Fitting an antibody to the strand edge and loops of a WxcM-like protein

This site posed a problem of mixed chemistry: greasy side chains lay among acids and bases, beside backbone groups available for hydrogen bonding. A binder had to cover the nonpolar patches without stranding the polar ones. The target was a WxcM-like domain-containing protein from Prevotellaceae, possibly a single domain of it, and the binder was an antibody Fv. All structures and binding effects here were inferred by computation, and none was measured.

Target sequence: MEKKEEIILLPKIFDPRGSLTVTEEMKNIPFHIHRVEYLYGICQGKELEKYTEKESYKFYVALSGSFRITIQEDDDTKRDYMLNRPYQGLLIQGDTHYSIHDFSNGVVCLEIE

Starting design: VH: QVQLQQSDAELVKPGASVKISCKASGYLSTYLILHWAKQKPEQGLEWIGYINAGSGETKYNEKFKGKATLTADKSSSTAYMQLNSLTSEDSAVYFCKRHNSIHWGQGTTLTVSS VL: DIQMTQSPASLSVSVGETVTITCRASENIGYNLAWYQQKQGKSPQLLVYAAEDLLDGVPSRFSGSGSGTQYSLKINSLQSEDFGSYYCQHDKDYILTFGGGTRLEIK

The predicted pose of the binder on its target:
């Protein structure tokens, strides 16, 4: 059984104006960045069904608020991840079915691919 | 659960070289930055350097330049550390570690017999 | 290069006591500091990330604090399984720096 996702701990860098977090392609995430999306203004109770294609990656961060990602391995096996820090993300390797749900009020969900 | 599997313990003579491996299993094979650290018996951890398996980029602690050489074989998801001109000061446990991850290898004990 | 000075080097204490281990950075490193526990013969295990964030599954008797140049790991009401070695760690531009370690032993 091969797990295709991992929590990545990103740096939380001090700045007098606030904290800075950096993602760097092919350094702290294992792929070239082709697309950045962020989802905001999300209705309460919204649930998204997602699939990451083979030989692709997705990386998710809660820039504000929180959400959950549920990885579906087979009919009987699920793994749950809570994302609620802007310096922590979920890396999902290709050929993976998952859902994103439990969006908090005011959440900003970052997706990097 | 992701694992970093290191090669078995080594017993070597002074002046020899050794090559320690660290193989990533599962999706960890796609991680690019791998660190190496040294721990002598009853002592703390020392950072040796890292290798970016994708680009081949390495960075070394100045103390280990010339002692350690880091390489990686992307096709086998295996990183290597070669230690040259071994002395008793090189006897230690050596760990590999993925950057931005909780995963460490189990450690490889190197004993340089005098 | 950044130096991490960890103290004490060793500490002999009894179960139920409260322990504080400190780490001082030679320059401001913000919140970018981790704490590890290492049992004899095992690899290090992450306890605290980003100076104050307790990793899921780590008992709440552990807490990290600090920023800038001064950091602490506190262990309230020590349990028998808490004995071992503790290390602070900083990283910058993928360069790792470890503190000298603290050996926590049964009195």
């Amino acid at each position: 059984m091969e797990k295709k996702e991992e929590i990545i701990l990103l740096p939380k860098i001090f700045d007098p104006r606030g904290s800075l977090t950096v993602t760097e392609e092919m350094k702290n995430i294992p792929f070239h960045i082709h697309r950045v999306e962020y989802l905001y203004g999300i209705c309460q109770g919204k649930e998204l069904e997602k699939y990451t294609e083979k030989e692709s990656y997705k990386f998710y961060v809660a820039l504000s608020g929180s959400f959950r990602i549920t990885i579906q391995e087979d009919d009987d096996t699920k793994r749950d991840y809570m994302l609620n820090r802007p310096y922590q993300g979920l890396l999902i390797q290709g050929d993976t079915h998952y859902s994103i749900h439990d969006f908090s009020n005011g959440v900003v969900c970052l997706e990097i691919e | 659960q992701v694992q970093l599997q290191q090669s078995d313990a080594e017993l070597v003579k002074p002046g020899a070289s050794v090559k320690i491996s660290c193989k990533a299993s599962g999706y960890l094979s796609t991680y690019l930055i791998l660190h190496w650290a040294k721990q002598k018996p009853e002592q703390g951890l020392e950072w040796i350097g890292y290798i970016n398996a994708g680009s081949g980029e390495t960075k070394y602690n100045e103390k280990f330049k010339g002692k350690a050489t880091l390489t990686a074989d992307k096709s086998s998801s295996t990183a290597y550390m070669q230690l040259n001109s071994l002395t008793s000061e090189d006897s230690a446990v050596y760990f590999c570690k993925r950057h931005n991850s909780i995963h460490w290898g189990q450690g490889t004990t190197l004993t340089v017999s005098s | 290069d950044i130096q991490m000075t960890q103290s004490p080097a060793s500490l002999s204490v009894s179960v139920g006591e409260t322990v504080t281990i400190t780490c001082r950075a030679s320059e401001n490193i913000g919140y970018n500091l981790a704490w590890y526990q290492q049992k004899q013969g095992k690899s290090p295990q992450l306890l605290v990330y980003a100076a104050e964030d307790l990793l899921d599954g780590v008992p709440s008797r552990f807490s990290g604090s600090g920023s800038g140049t001064q950091y602490s790991l506190k262990i309230n009401s020590l349990q028998s399984e808490d004995f071992g070695s503790y290390y602070c760690q900083h990283d910058k531009d993928y360069i790792l720096t470890f503190g000298g370690g603290t050996r926590l032993e049964i009195k």

Numbering runs sequentially along each chain. Antibody residues are labelled heavy or light, and all others belong to the target.

The first candidate was light Gly30→Lys in CDR-L1, where the glycine only grazed Phe14. It ranked better than the start and became the working design. Lysine lay against Ile13 and Phe14 and made a backbone hydrogen bond with Phe14, while light Tyr31 moved from Lys12 to Phe14. Its long hydrocarbon stem probably helped cover this nonpolar patch.

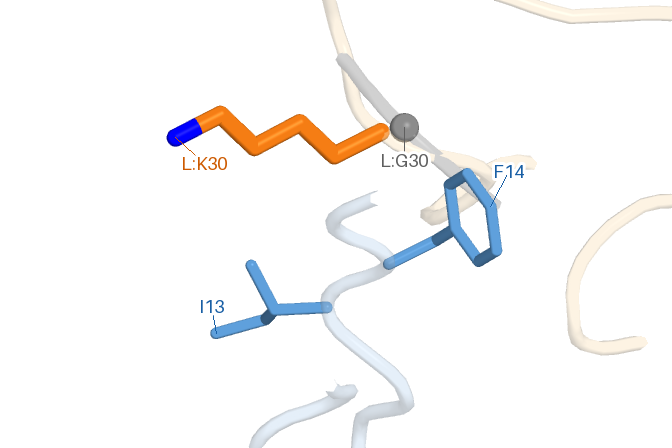
Light Gly30→Lys beside Ile13 and Phe14, with the old side chain gray, the new one orange and target residues blue. Throughout, dashed lines are the polar contacts of just the one model drawn; some don't hold up in repeat predictions, and the text doesn't count them.

Heavy Tyr27→Arg replaced a CDR-H1 ring that rested on the stretch from Lys3 to Glu6 and on Gln93. The prediction was essentially unchanged, and tyrosine stayed. Arginine made a backbone hydrogen bond to Gln93 but brought positive charge near Lys4, and the two effects may have cancelled.

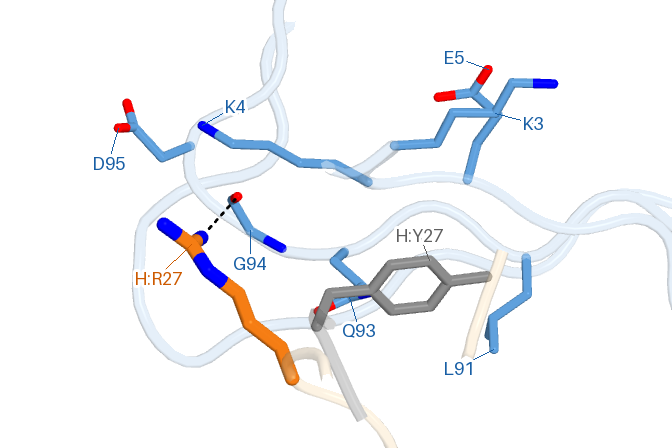
Heavy Tyr27→Arg with Lys3, Lys4, Glu5 and Gln93.

Heavy Tyr27→Leu put an aliphatic side chain in place of the same ring. This candidate also ranked about level and was set aside. Leucine touched Lys4, Glu5, Glu6, Leu91 and Gln93, while light Tyr49 traded its hold on Leu10 for a hydrogen bond to Gln88. Heavy position 27 apparently did not need an aromatic ring.

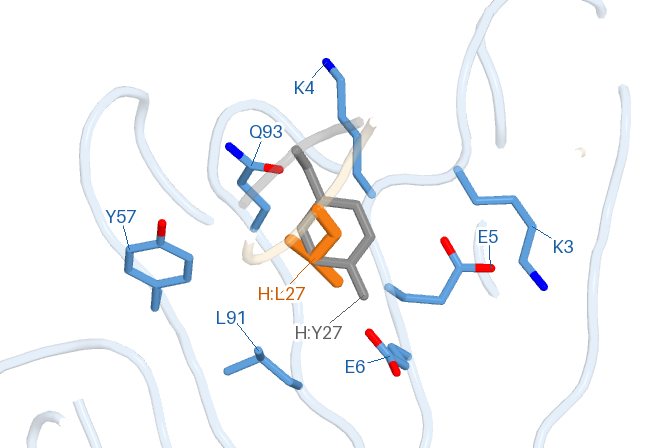
Heavy Tyr27→Leu with Lys4, Glu5, Glu6, Leu91 and Gln93.

Light Lys30→Asp changed the residue covering Ile13 and Phe14. The predicted effect was negative, so lysine remained. Aspartate kept the contact and backbone bond with Phe14 but lost Ile13. A short, charged side chain was probably a poor cover for this patch, even with the backbone paired.

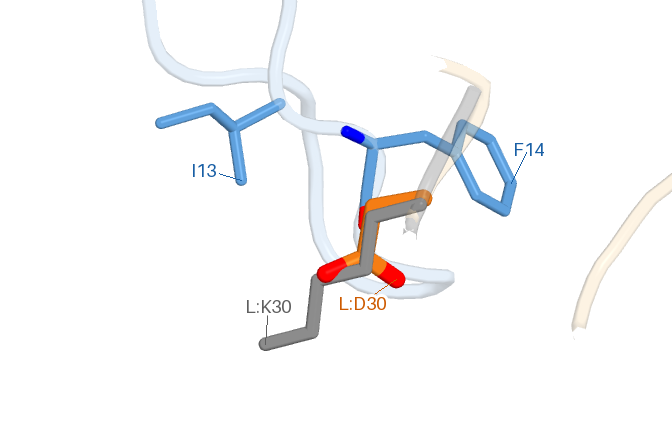
Light Lys30→Asp beside Ile13 and Phe14.

Heavy Leu32→Ala trimmed a CDR-H1 side chain that leaned on Ile29 and Pro30. It came out ahead in the prediction and joined the working design. Alanine sat against Met26 and Lys27 instead, suggesting that the smaller residue let the two loops settle together more comfortably.

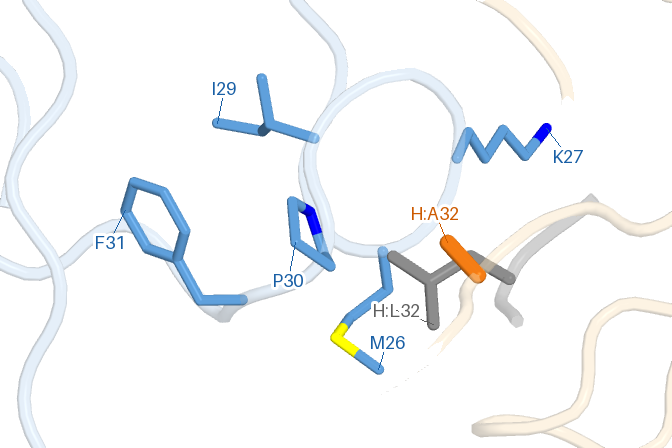
Heavy Leu32→Ala with Met26, Lys27, Ile29 and Pro30.

Heavy Gly26→Asp/Leu28→Tyr/Thr30→Ser altered CDR-H1, where the glycine brushed Glu2, the leucine brushed Gln93 and the threonine hydrogen-bonded to Tyr57. The combination was predicted to impair binding and was dropped. Tyrosine reached Lys4 and Gln93 and bonded to the Glu5 backbone, but aspartate sat near the negative Glu6 and serine had no lasting contact. Repulsion or the lost Tyr57 bond could have been responsible, though neither was isolated.

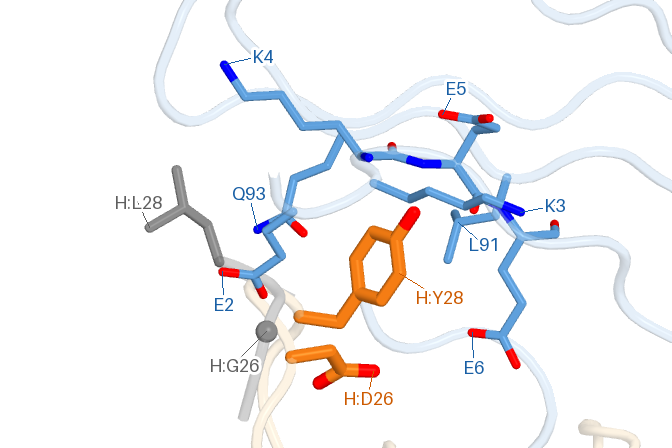
Heavy Leu28→Tyr/Gly26→Asp with Glu2, Lys4, Glu5, Glu6 and Gln93.

The next candidate combined heavy Tyr27→Gly with light Tyr31→Gln/Asn32→Gln. The heavy tyrosine had touched Lys3, Lys4 and Gln93, the light tyrosine lay on Phe14, and the asparagine skimmed Pro11 and Lys12. The set was expected to enhance affinity, and all three were carried forward. Heavy Gly27 only grazed Gln93, light Gln31 kept Phe14, light Gln32 reached Ile13, and light Ala50 lost Tyr87. Better coverage of Ile13 or a freer heavy loop may have helped, but the credit could not be divided.

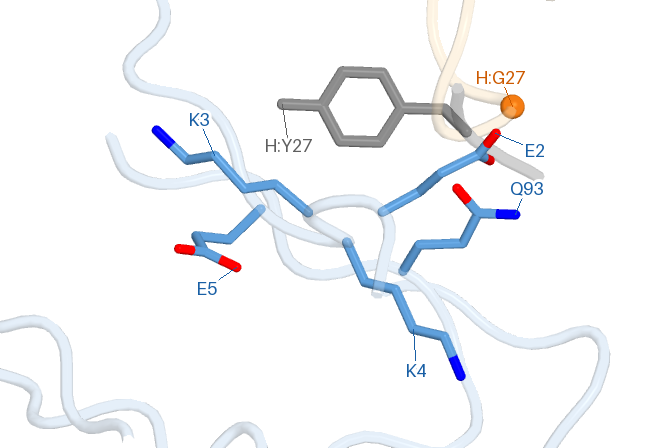
Heavy Tyr27→Gly with Lys3, Lys4 and Gln93.

Heavy Ile33→Val shortened a CDR-H1 side chain resting on Lys27. The ranking hardly moved, and isoleucine was kept. Valine made the same contact, and light Tyr94 gained a hydrogen bond to the Asn28 backbone. Either branched residue seemed adequate against the lysine.

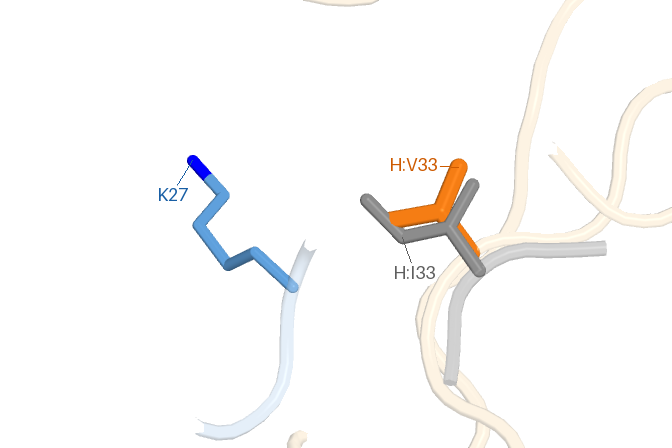
Heavy Ile33→Val beside Lys27.

Heavy Leu28→Ser/Asn100→Ser came together with light Lys30→Tyr. The leucine had contacted Glu5, Glu6 and Gln93, the CDR-H3 asparagine had touched Ile8 and Leu9 and bonded to the Leu9 backbone, and the lysine covered Ile13 and Phe14. The predicted effect was neutral, leaving the working design as it was. Heavy Ser28 made only glancing contacts. Heavy Ser100 kept Ile8 and the backbone pairing with Leu9 and bonded to the Asn28 backbone, while light Tyr30 reproduced the lysine's contacts. A new salt bridge between light Asp56 and Arg85 may have helped offset the lost packing.

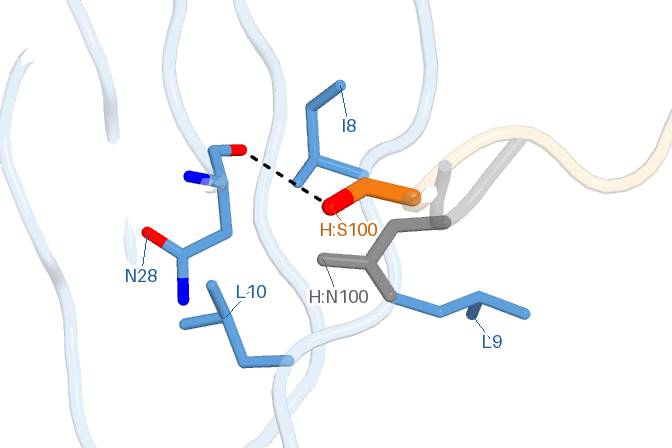
Heavy Asn100→Ser with Ile8, Leu9 and Asn28.

Heavy Gly54→Asp/His99→Gln/Asn100→Gly changed CDR-H2 and CDR-H3 together. The glycine had been marginally in touch with Met26 and the histidine with Asn28, while the asparagine held Ile8 and Leu9. This candidate ranked better and became the working design. Heavy Asp54 now lay against Met26, heavy Gln99 against Asn28, and heavy Thr30 against Pro30 and Tyr57. Heavy Gly100 kept the backbone bond to Leu9, which evidently needed no side chain. A closer fit along the target loop was a plausible cause, with no single replacement shown to be responsible.

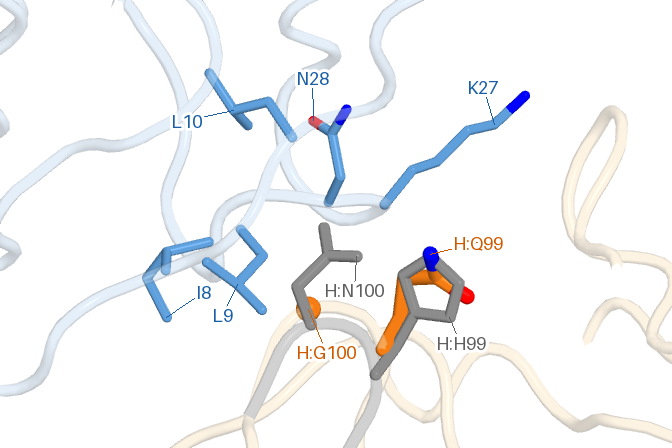
Heavy Asn100→Gly/His99→Gln with Ile8, Leu9 and Asn28.

Light Leu55→Ile changed a CDR-L2 residue with no consistent target contact. It came out neither ahead nor behind and was not adopted. Isoleucine just reached Leu9, and heavy Thr30 lost Pro30 and Tyr57. The position was probably too peripheral for such a modest change to matter.

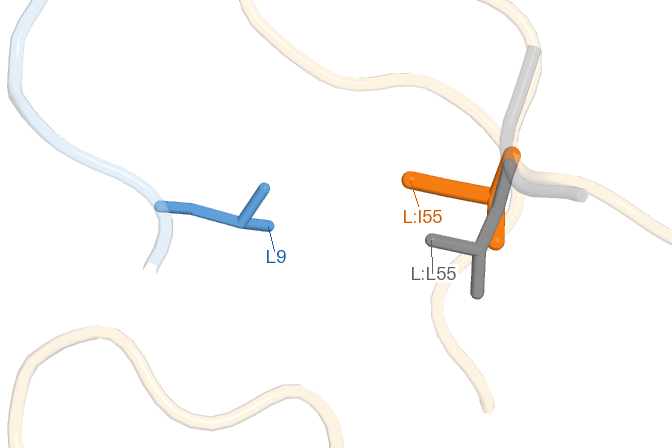
Light Leu55→Ile near Leu9.

Heavy Asn52→Asp replaced a CDR-H2 amide that hydrogen-bonded to the Met26 backbone. It ranked far worse, and asparagine stayed. The complex could not be modelled reliably, so there were no new contacts to read. Aspartate cannot donate a side-chain hydrogen bond as asparagine can, and in this setting its charge may have lacked a partner.

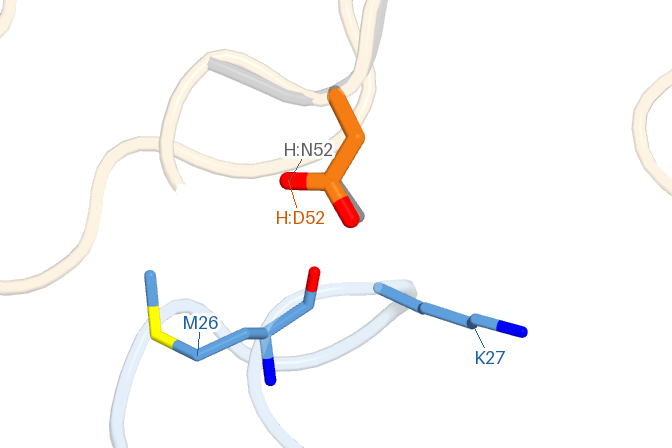
Heavy Asn52→Asp near Met26 and Lys27, with the variant laid onto the earlier design's pose.

Heavy Ser29→Leu/Thr30→Asn/Asn52→Asp paired that replacement with changes in CDR-H1. The serine had bonded through its backbone to Gln93, the threonine touched Pro30 and Tyr57, and the asparagine held the Met26 backbone. This candidate ranked about the same as the working design and was not kept. Heavy Leu29 lay on Gln93, heavy Asn30 had no stable contact, and heavy Ser101 lost its bond to Glu6. Heavy Asp52 and Glu57 both formed salt bridges with Lys27, and heavy Ile33 paired with its backbone. The rearrangement apparently gave the aspartate a partner, making its cost dependent on context.

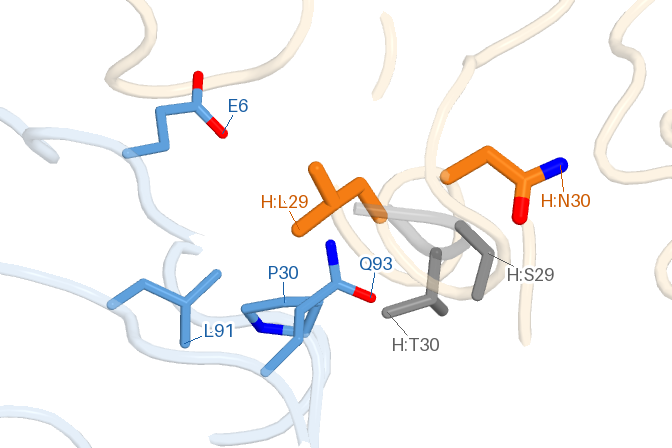
Heavy Ser29→Leu/Thr30→Asn with Glu6, Pro30 and Gln93, with the old binder laid onto the new pose.

Heavy Ser101→Thr was combined with light Tyr49→Asp/Tyr94→Lys. The serine had hydrogen-bonded to Glu6. Light Tyr49, in the framework, covered Leu9, Leu10 and Tyr87 and bonded to the Leu10 backbone, while light Tyr94 in CDR-L3 bonded to Glu24 and lay along Lys27 and Asn28. The candidate came out far behind in the prediction and was discarded. No trustworthy pose emerged. Swapping two well-packed rings for charges was a likely cause, although the threonine could also have contributed.

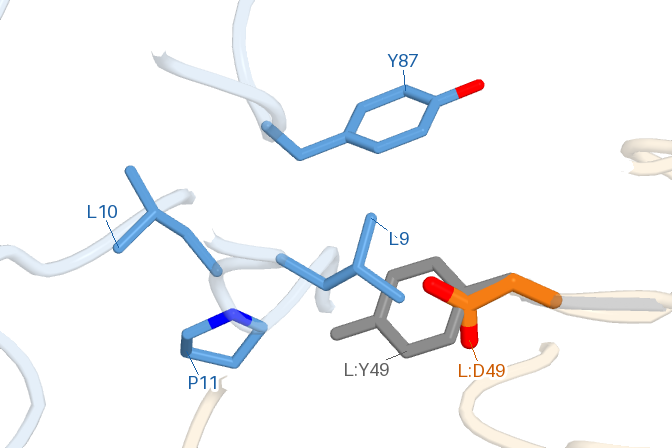
Light Tyr49→Asp with Leu9, Leu10 and Tyr87, with the variant laid onto the earlier design's pose.

Heavy Gly27→Glu with light Tyr49→Leu/Tyr94→Arg changed the same two tyrosines, plus a glycine whose backbone now bonded to Lys3 and Gln93. The set was expected to reduce affinity and was not adopted. Heavy Glu27 formed a salt bridge with Lys4, and light Arg94 formed one with Glu24 but also sat near the positive Lys27. Light Leu49 kept Leu9 and Tyr87 but lost Leu10, and heavy Thr30 and Gln99 lost their packing. The new ion pairs apparently could not make up for these combined losses.

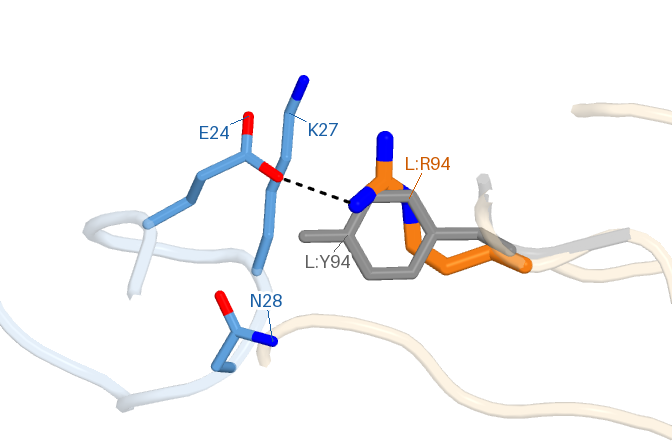
Light Tyr94→Arg with Glu24, Lys27 and Asn28.

The best design overall carried heavy Tyr27→Gly/Leu32→Ala/Gly54→Asp/His99→Gln/Asn100→Gly and light Gly30→Lys/Tyr31→Gln/Asn32→Gln. It ranked far better than the start, and its interface was predicted with confidence.

Final design: VH: QVQLQQSDAELVKPGASVKISCKASGGLSTYAILHWAKQKPEQGLEWIGYINADSGETKYNEKFKGKATLTADKSSSTAYMQLNSLTSEDSAVYFCKRQGSIHWGQGTTLTVSS VL: DIQMTQSPASLSVSVGETVTITCRASENIKQQLAWYQQKQGKSPQLLVYAAEDLLDGVPSRFSGSGSGTQYSLKINSLQSEDFGSYYCQHDKDYILTFGGGTRLEIK

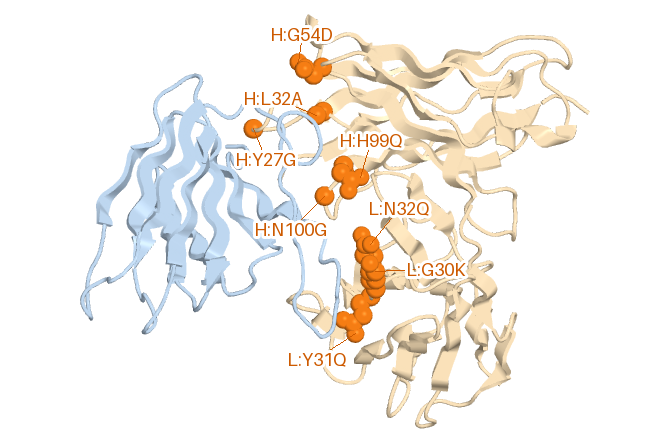
The final complex, with the target pale blue, the binder pale orange and side chains that differ from the start shown as orange spheres.

For this target, the predictions favored backbone pairing supported by close packing. Heavy Gly27 paired with Lys3, heavy Gly100 with Leu9, and light Lys30 with Phe14. Light position 30 suited a side chain long enough to reach Ile13, and heavy position 32 suited a small one. Heavy position 33 accepted isoleucine or valine, while heavy position 27 tolerated varied chemistry. The glutamines and heavy Asp54 were supported only as parts of combinations.

The predictions also favored keeping tyrosines at light positions 49 and 94, where they both packed and hydrogen-bonded, though neither was tested alone. Heavy Asn52 held the Met26 backbone, heavy Arg98 and Ser101 met Glu6, and light Asp53 met Arg85 and Tyr87. The changes to avoid were aspartate at light position 30, aspartate at heavy position 52 without a compensating partner and, more tentatively, like charges near Glu6 or Lys27 and salt bridges bought at the expense of packing.